The target is the flagellar protein FliT from Burkholderiaceae.

Target sequence: MHPIDNDRQLAFAADARAALKELYLVSGAAAQLGASGLQVQDMQWQAIERAVRNASAVLRVRDGSGASDGSGASNGSESEAMKSLQRLSMLCDELLGRRAMGHVCPSTIWRDLARAGRDAYEQIDA

Starting nanobody (VHH), numbered sequentially along the chain: DVQLVESGGGLVQPGGSLRLSCAASESSFWIIFMAWYRQGPGEQRELVAVIDHLGIINYADSVKGRFTISRDNAKNMVYLLMSNLRPEDTAVYYCNRDGRDPWGQGTQVTVSS

Here is the predicted structure of the unmutated complex.
């Protein structure tokens, strides 16, 4: 019999565009603040952390369920959204790590985040 | 395609108030996090205020306590209420989502004694 929890987890974790949209929204606001030398508030950092965790869950499920088997044969638009999700997640992880260590985030990282967000927006809207 | 139109600028005396408006032309990724920027003569654009999709607000130190950002999602509008205006607030004000092109034409605010 099909496990109900597995079906719900796959449906939730397979929604790459929803995860991408949330990550875009939290990271885009942060990128504008960081590039301008303004502080990202604790509540905003917490939202980024939650969005990254959700993105990571989606990426793990897609890797285990379909990407390894049919990556070249699947929908190309879905593949681009997953790439954008991975790229935004990696940049946000770097920012979270620097914050946790008390390191300054250089303006180049904020600019890279803004660029990745613009690219992600195009995939959400496509 | 989202276009952003700024309005509400004008000439005002120091200590005066203005309310700027930012209207989105479409609602596809309409204003969920928005920022106001300003650019004075010969200066680079600078961030003034941000409202994010959670409703969390940030202000530049130079405007804290004097400016208020808000939005009306039903009308696809973002506002900047500027109070106790000073000559150094003179600038073209822009709304923008990600701080990059394309920019609108902006709305001129002139504070003159």
């Amino acid at each position: 019999m099909h496990p109900i929890d597995n079906d719900r987890q796959l449906a939730f974790a397979a929604d790459a565009r929803a995860a991408l949209k949330e990550l875009y929204l939290v990271s885009g606001a942060a990128a504008q603040l960081g590039a301008s030398g303004l502080q990202v508030q604790d509540m905003q950092w917490q939202a980024i952390e939650r969005a990254v965790r959700n993105a990571s869950a989606v990426l793990r499920v897609r890797d285990g369920s379909g990407a390894s088997d049919g990556s070249g044969a699947s929908n190309g638009s879905e593949s681009e959204a997953m790439k954008s999700l991975q790229r935004l997640s990696m940049l946000c992880d770097e920012l979270l790590g620097r914050r946790a260590m008390g390191h300054v985030c250089p303006s180049t990282i904020w600019r890279d985040l803004a660029r990745a967000g613009r690219d992600a927006y195009e995939q959400i809207d496509a | 395609d989202v276009q952003l139109v700024e309005s509400g600028g004008g000439l005002v005396q120091p200590g005066g108030s203005l309310r700027l408006s930012c209207a989105a032309s479409e609602s596809s990724f309409w204003i969920i996090f928005m920022a106001w920027y300003r650019q004075g003569p010969g200066e680079q654009r600078e961030l003034v205020a941000v409202i994010d999709h959670l409703g969390i607000i940030n202000y530049a130190d130079s405007v804290k306590g004097r400016f208020t950002i808000s939005r009306d999602n039903a009308k696809n509008m973002v506002y900047l209420l500027m109070s106790n205006l000073r000559p150094e607030d003179t600038a073209v004000y822009y709304c923008n989502r990600d701080g990059r092109d394309p920019w609108g034409q902006g709305t001129q605010v002139t504070v003159s004694s």

All structures and binding outcomes here are computed predictions, with no experimental measurement behind them.

The mutation I32V, in the binder's CDR1, is predicted to make the nanobody bind more tightly than the starting design. Valine is one carbon smaller than isoleucine and keeps the same hydrophobic contact with the target's L25, while the binder's neighbouring F33 loses its contact with that leucine. A smaller branched side chain evidently suffices here, although the contacts do not explain the gain. This variant becomes the baseline, the best design so far, on which the next mutation is made.

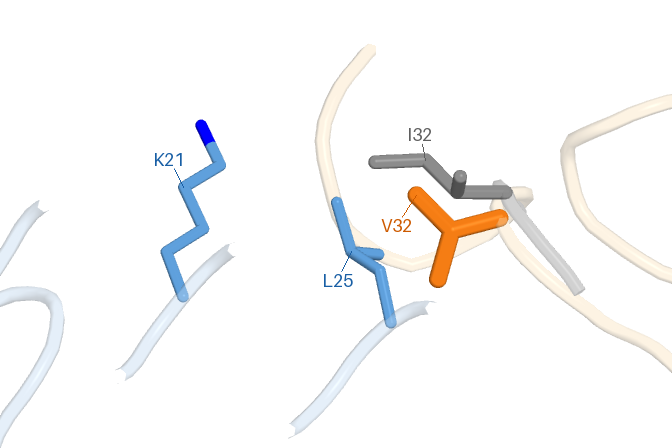
I32V beside the target's K21 and L25, with the old side chain in gray, the new one in orange and target residues in blue. Only one of the repeated predictions is pictured each time, with dashes for its possible hydrogen bonds; the description keeps to bonds found in a majority of the models.

Predicted binding by the F33M variant trails that of the baseline. The phenylalanine in CDR1 lies against Y24, G28 and A29 of a target helix, whereas methionine reaches only A29. Glycine and alanine leave a shallow patch on a helix surface, which a flat ring probably covers better than a flexible chain does. F33 is retained.

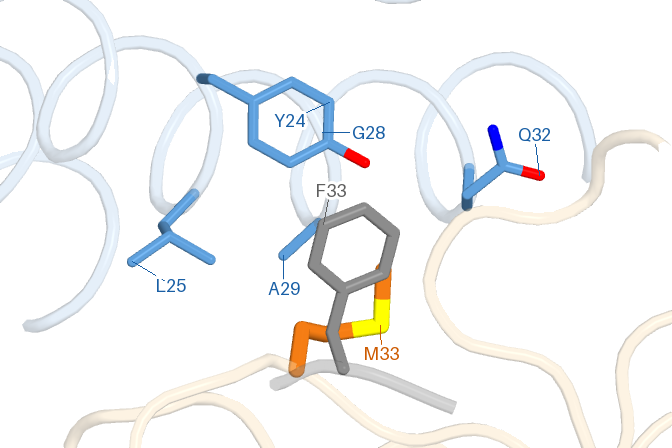
F33M with the target's Y24, L25, G28, A29 and Q32.

If W30I and H53Y are made together, binding is expected to improve. In CDR1, W30 only grazes the target's Y121, and isoleucine makes no lasting contact. In CDR2, H53 rests against the target's L25 and V26 and hydrogen-bonds to the L25 backbone; tyrosine keeps just the packing against L25. The binder's F33 also regains its contact with L25. Better coverage of this leucine may contribute, but the gain cannot be assigned to either mutation alone. Both enter the baseline.

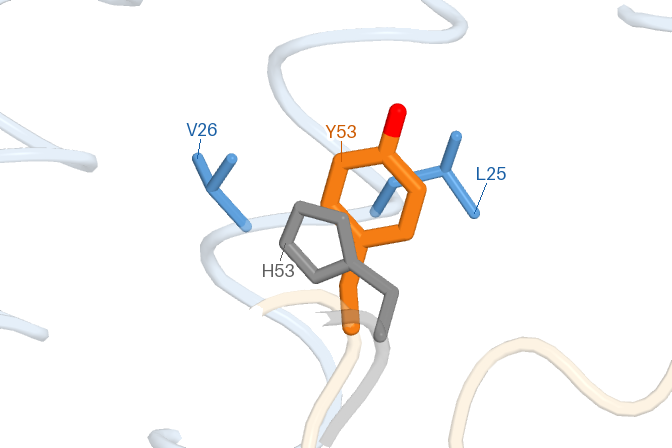
H53Y with the target's L25 and V26.

For F33Y combined with D98L, the predicted outlook is strongly negative. Tyrosine at 33 adds a hydrogen bond to the target's Y24 and still touches Y24 and L25, but leaves G28 and A29. The leucine at 98, in CDR3, now occupies those two residues and lies against Q32. It keeps the aspartate's backbone hydrogen bond to the target's Q32 but loses the bond to Y24 and all contact with R118. The ring may be displaced from its patch just as a charged partner for R118 disappears, though this pair cannot separate the two effects. Neither mutation is kept.

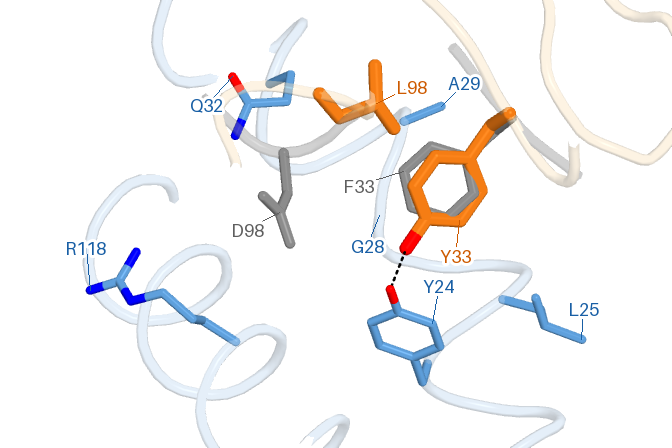
F33Y and D98L with the target's Y24, L25, G28, A29, Q32 and R118.

Modelling F33L suggests much poorer binding than the baseline. Leucine still covers the target's G28 and A29 but falls short of Y24 and L25. CDR3 is affected too: the backbone hydrogen bond to the target's Q32 passes from the binder's D98 to R97, and D98 stops packing against R118. As with methionine, hydrophobicity alone appears unable to replace the breadth of a ring, and F33 stays.

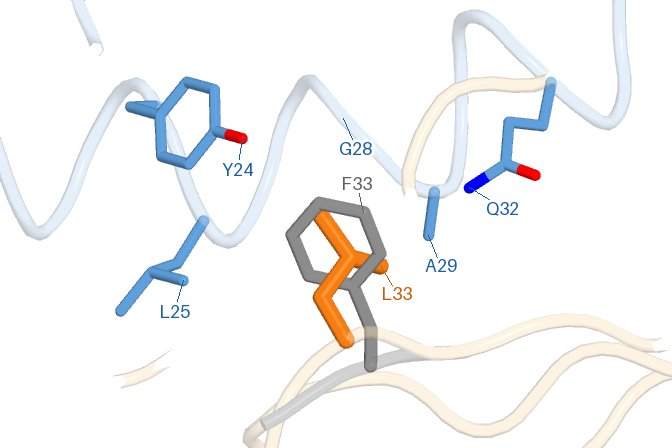
F33L with the target's Y24, L25, G28, A29 and Q32.

Next to the baseline, the I57L variant is predicted to bind better. This CDR2 residue meets the target only through a backbone hydrogen bond to Q41, in a loop, and either side chain supports that bond. The one addition is that the binder's D52 now packs against the target's Q44. Any benefit is probably indirect, perhaps a small adjustment in how CDR2 sits. I57L is carried forward.

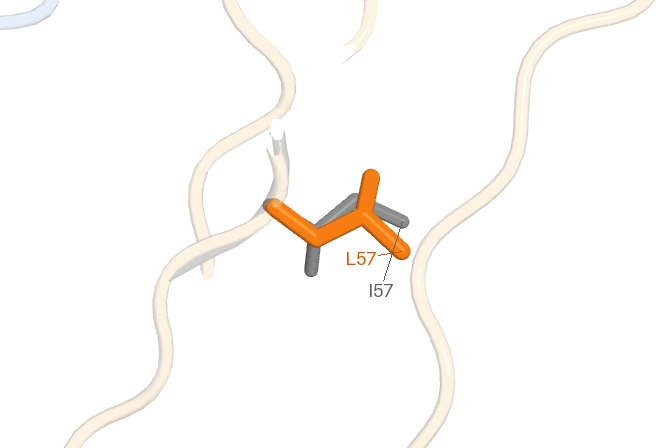
I57L, with no target residue near enough to be drawn.

Y53W is predicted to render the binder far weaker than the baseline. Here the tyrosine touches both L25 and V26 of the target, while tryptophan holds only V26. Losses spread across all the binding loops: F33 leaves the target's L25, D52 no longer packs against Q44, and D98 loses its hydrogen bond to Y24. The larger indole may be too bulky to sit by L25 without disturbing the rest of the interface. The baseline keeps Y53.

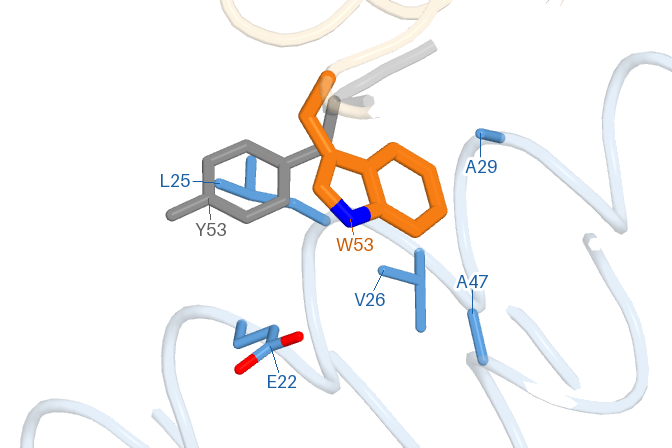
Y53W with the target's E22, L25, V26, A29 and A47.

Computed binding by the variant carrying F33K and D52S falls far behind that of the baseline. No reliable binding pose emerges, so its contacts cannot be described. The mutations remove the ring that covers the target's Y24, L25, G28 and A29, along with the aspartate that hydrogen-bonds to and packs against Q44. A charged lysine on a largely nonpolar patch could be costly, as could a serine too short to reach Q44, but their shares are unknown. Both are discarded.

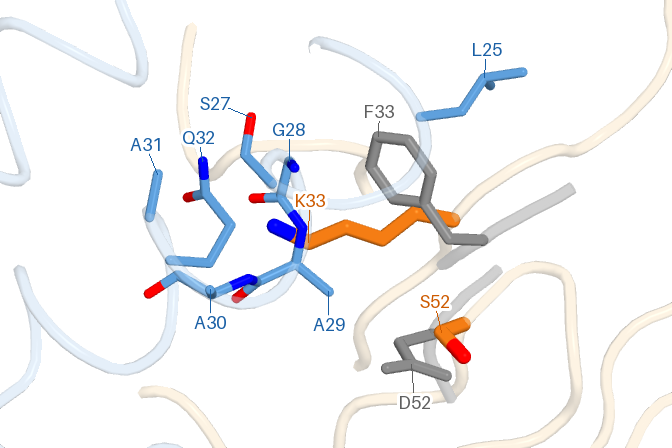
F33K and D52S, laid onto the earlier design's pose, with the target's L25 and S27 to Q32.

If F33H is made, binding is predicted to be comparable to the baseline. Histidine keeps the contacts with the target's Y24, G28 and A29 and gives up L25. Elsewhere, the binder's V32 gains contact with the target's Y24 and Y121, and its framework residue L47 with Q32, while D52 stops packing against Q44. That a more polar ring is tolerated where leucine and methionine are not suggests that flat shape matters more than hydrophobicity alone. With no clear gain, F33 remains.

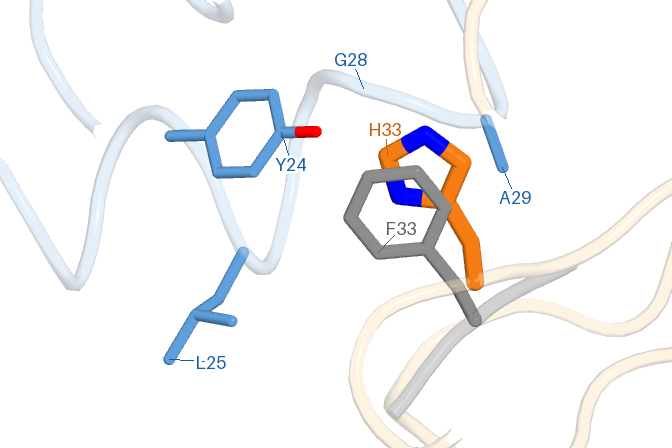
F33H with the target's Y24, L25, G28 and A29.

The predicted binding outlook for Y53K is negative. Lysine forms a salt bridge with the target's E22 and still lies along L25, but loses the tyrosine's contact with V26; the binder's I56 also comes to touch the target's Q41. An exposed salt bridge often yields little because both charges are already well solvated, and in this setting it may not repay the lost packing. The mutation is not adopted.

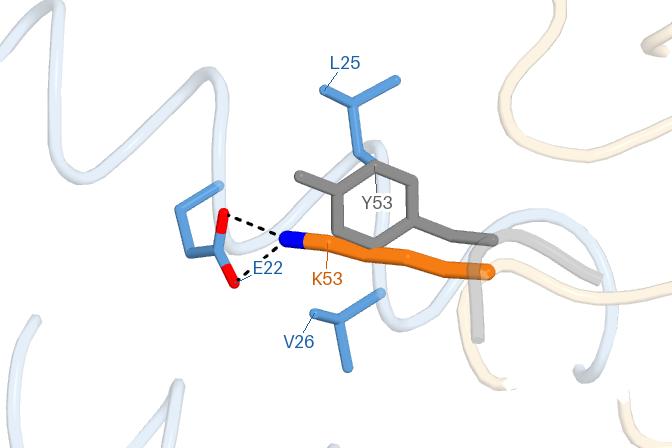
Y53K with the target's E22, L25 and V26.

Modelling R100L suggests better binding than the baseline. The CDR3 arginine lies against the target's R115, placing positive charges close together. Leucine removes that repulsion, packs against A114, R115 and R118, and forms a backbone hydrogen bond to R118. Arginine side chains have long aliphatic stems, which plausibly explains why a nonpolar residue suits this basic helix.

The surrounding contacts also rearrange. The binder's F29 reaches the target's Y121 and R97 takes over the backbone hydrogen bond to Q32 from D98, which also loses its bond to Y24 and its packing against R118. R100L joins the baseline.

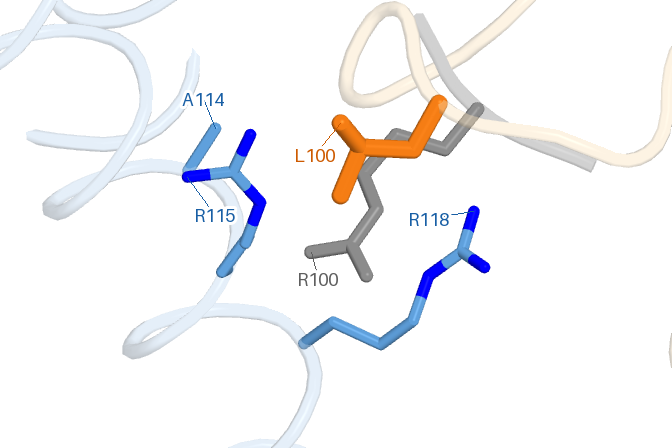
R100L with the target's A114, R115 and R118.

Relative to this baseline, the D101L variant is expected to bind less well. The CDR3 aspartate makes a backbone hydrogen bond to the target's R118, whereas leucine has no persistent contact. The binder's L47 and D98 gain packing against the target's Q32, and L100 against Y121, but F33 loses Y24 and L25, and V50 loses A29. Aspartate may help hold the loop in position beside the basic helix, so that replacing it shifts the whole binder. D101 is retained.

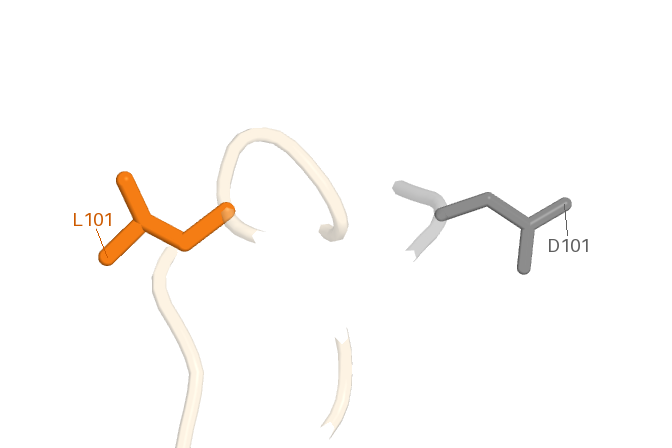
D101L, with the old binder laid onto the new pose and no target residue near enough to be drawn.

D98L, now made alone, is predicted to weaken binding. In the current baseline D98 forms a salt bridge with the target's R118. Leucine instead packs against G28, A29 and Q32 and makes a backbone hydrogen bond to Q32, as it does when paired with F33Y. These new contacts apparently do not make up for leaving R118 without its acidic partner. The aspartate stays.

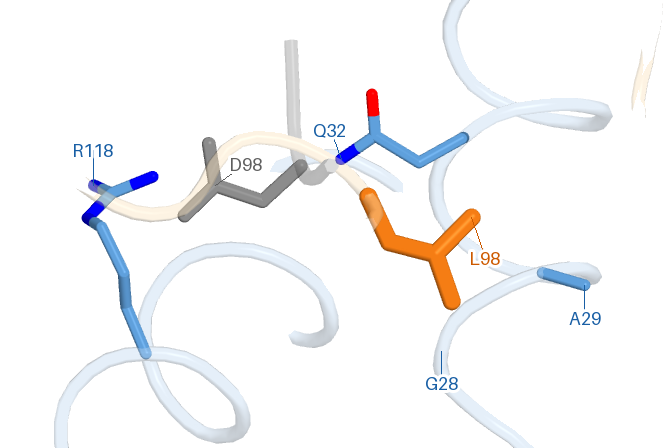
D98L with the target's G28, A29, Q32 and R118.

Predicted binding by the L100I variant resembles that of the baseline. Isoleucine reproduces the packing against the target's A114, R115 and R118 and the backbone hydrogen bond to R118. The binder's R97 comes close to the like-charged R118, without an evident net penalty. The site seems to accept either branching pattern at this size, and L100 is left in place.

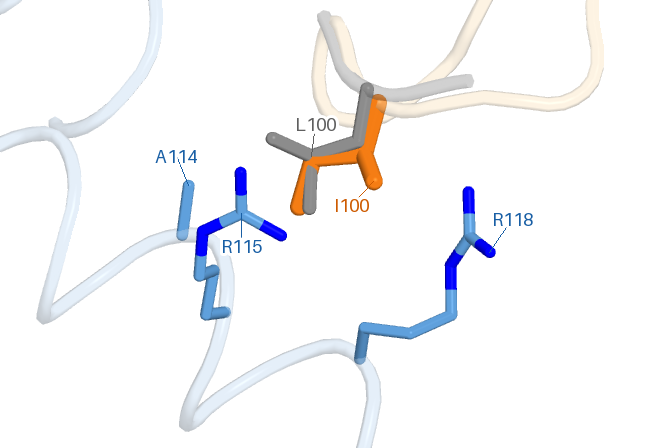
L100I with the target's A114, R115 and R118.

If R97K and L100V are made together, the expected result is poorer binding. R97 in CDR3 packs against the target's Y121 and forms a backbone hydrogen bond to Q32, and lysine maintains neither. Valine at 100 touches only R118, losing A114, R115 and the backbone bond, and the binder's F29 also leaves Y121. Valine may be too short to span the helix surface, but both positions lose contacts and either could be responsible. The baseline is unchanged.

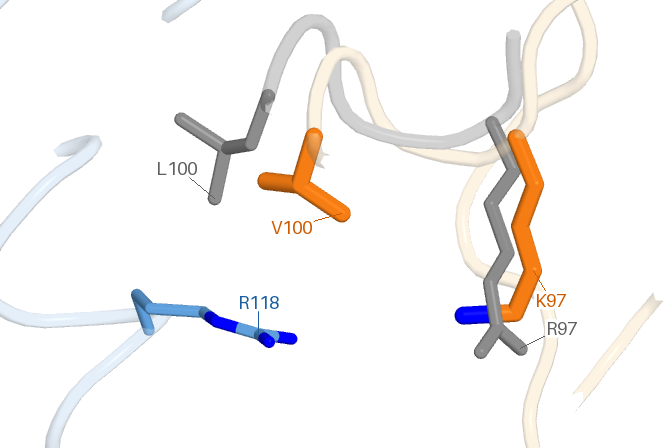
L100V and R97K with the target's R118, the old binder being laid onto the new pose.

For R97Y, the predicted outlook is neutral. Tyrosine preserves the backbone hydrogen bond to the target's Q32 but not the arginine's packing against Y121. Neither that packing nor a positive charge therefore seems essential at this position, and the main-chain bond may be the more important feature. R97 is kept, since the change offers no clear advantage.

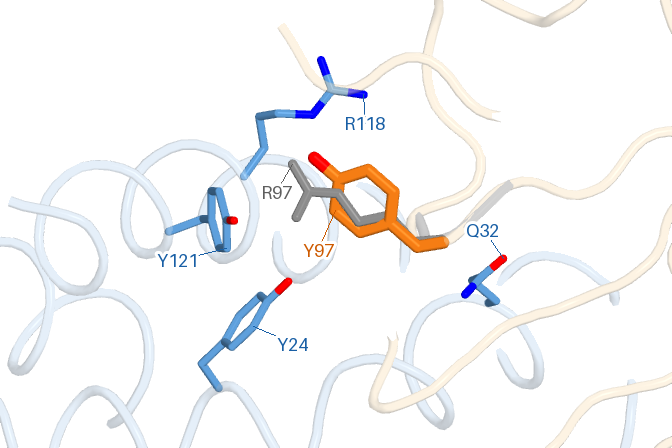
R97Y with the target's Y24, Q32, R118 and Y121.

Modelling Y53K again, on the baseline that now carries R100L, suggests essentially unchanged binding. Lysine once more bridges to the target's E22 and packs against L25, while the binder's L100 loses contact with A114. In this baseline the tyrosine touches only L25, so there is no V26 contact to give up, which may be why the earlier penalty does not recur. The salt bridge brings no net gain in either setting, and Y53 remains.

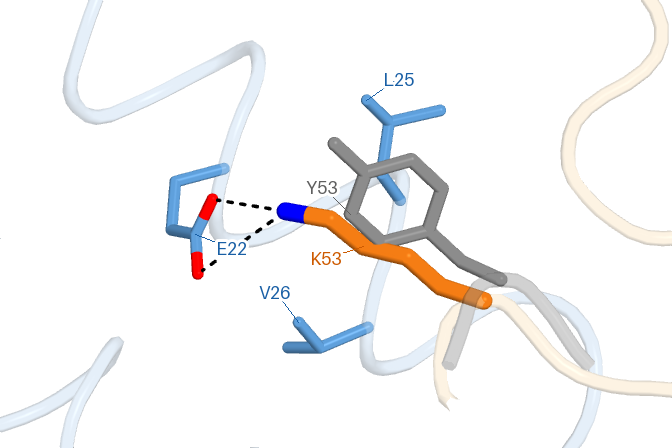
Y53K with the target's E22, L25 and V26.

Next to the baseline, the N96L variant is computed to bind worse. The CDR3 asparagine only brushes the target's Q32, and leucine makes no sustained contact. The larger changes lie elsewhere: the binder's R97 and D101 lose their backbone hydrogen bonds to the target's Q32 and R118, respectively, and F29 loses Y121. N96 probably supports the shape of the loop despite hardly meeting the target, and it is retained.

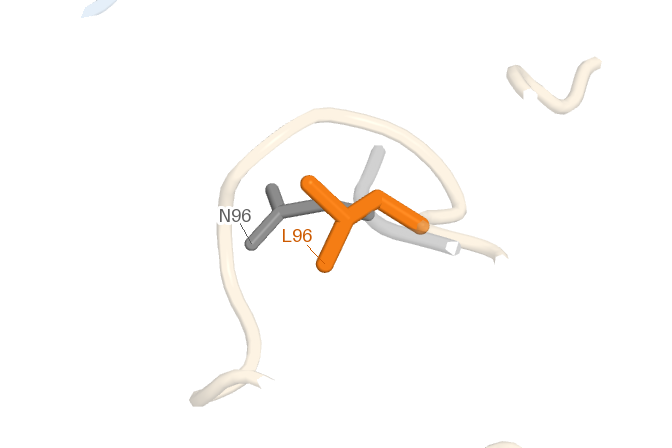
N96L, with no target residue near enough to be drawn.

F29G is predicted to leave the binder about as potent as the baseline. The CDR1 phenylalanine packs against the target's Y121, which glycine scarcely touches, and the binder's R97 gains a hydrogen bond to that tyrosine. Either the ring contributes little or the new bond offsets its loss. The mutation is not carried forward.

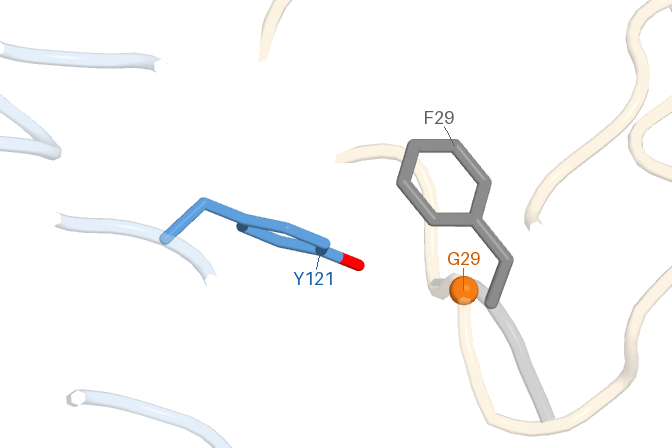
F29G with the target's Y121.

The best design overall carries W30I, I32V, H53Y, I57L and R100L. It has a confidently modelled interface and is predicted to bind far better than the starting nanobody.

Final sequence: DVQLVESGGGLVQPGGSLRLSCAASESSFIIVFMAWYRQGPGEQRELVAVIDYLGILNYADSVKGRFTISRDNAKNMVYLLMSNLRPEDTAVYYCNRDGLDPWGQGTQVTVSS

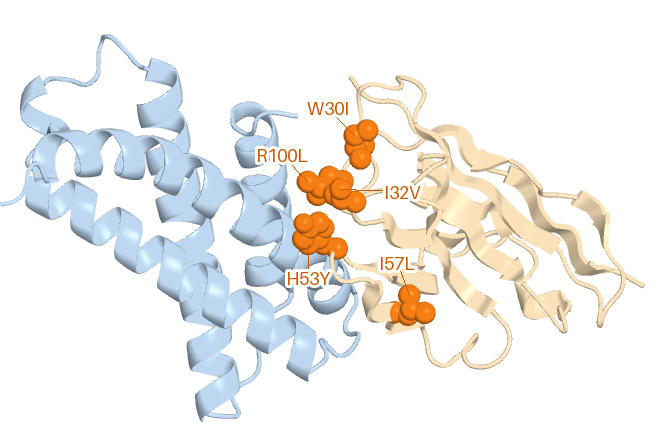
The final complex, with the target in pale blue, the binder in pale orange and the side chains that differ from the start as orange spheres.

On the target helix bearing Y24, L25 and G28, the predictions favor a flat ring at binder position 33. Phenylalanine and histidine serve about equally, methionine and leucine do worse, and tyrosine and lysine appear only in paired mutations that fare badly. Beside the target's L25, they favor valine over isoleucine at 32 and accept tyrosine at 53, where tryptophan should be avoided and a lysine paired with the target's E22 at best breaks even.

At the target's A114, R115 and R118, the predictions favor leucine or isoleucine at 100 over a like-charged arginine, together with an aspartate at 98 to pair with R118. They also favor keeping N96 and D101, which appear to support CDR3 and its backbone hydrogen bonds to the target's Q32 and R118. Leucine at 96, 98 or 101 weakens predicted binding, so added hydrophobicity is no general remedy. Position 29 tolerates glycine, and 97 tolerates tyrosine.

The rest of the modelled interface rests on hydrogen bonds from the binder's Y37 to the target's Q32, from D52 and N58 to Q44, from N58 to the Q39 backbone, and from the backbone of 57, where leucine is preferred, to Q41. Around them, the binder's L47, V50 and I56 supply nonpolar packing against the target's A29, L33, S36, L38 and M43. Apart from 57, none of these binder positions is varied alone, so the predictions support preserving their chemistry without showing how much each contributes.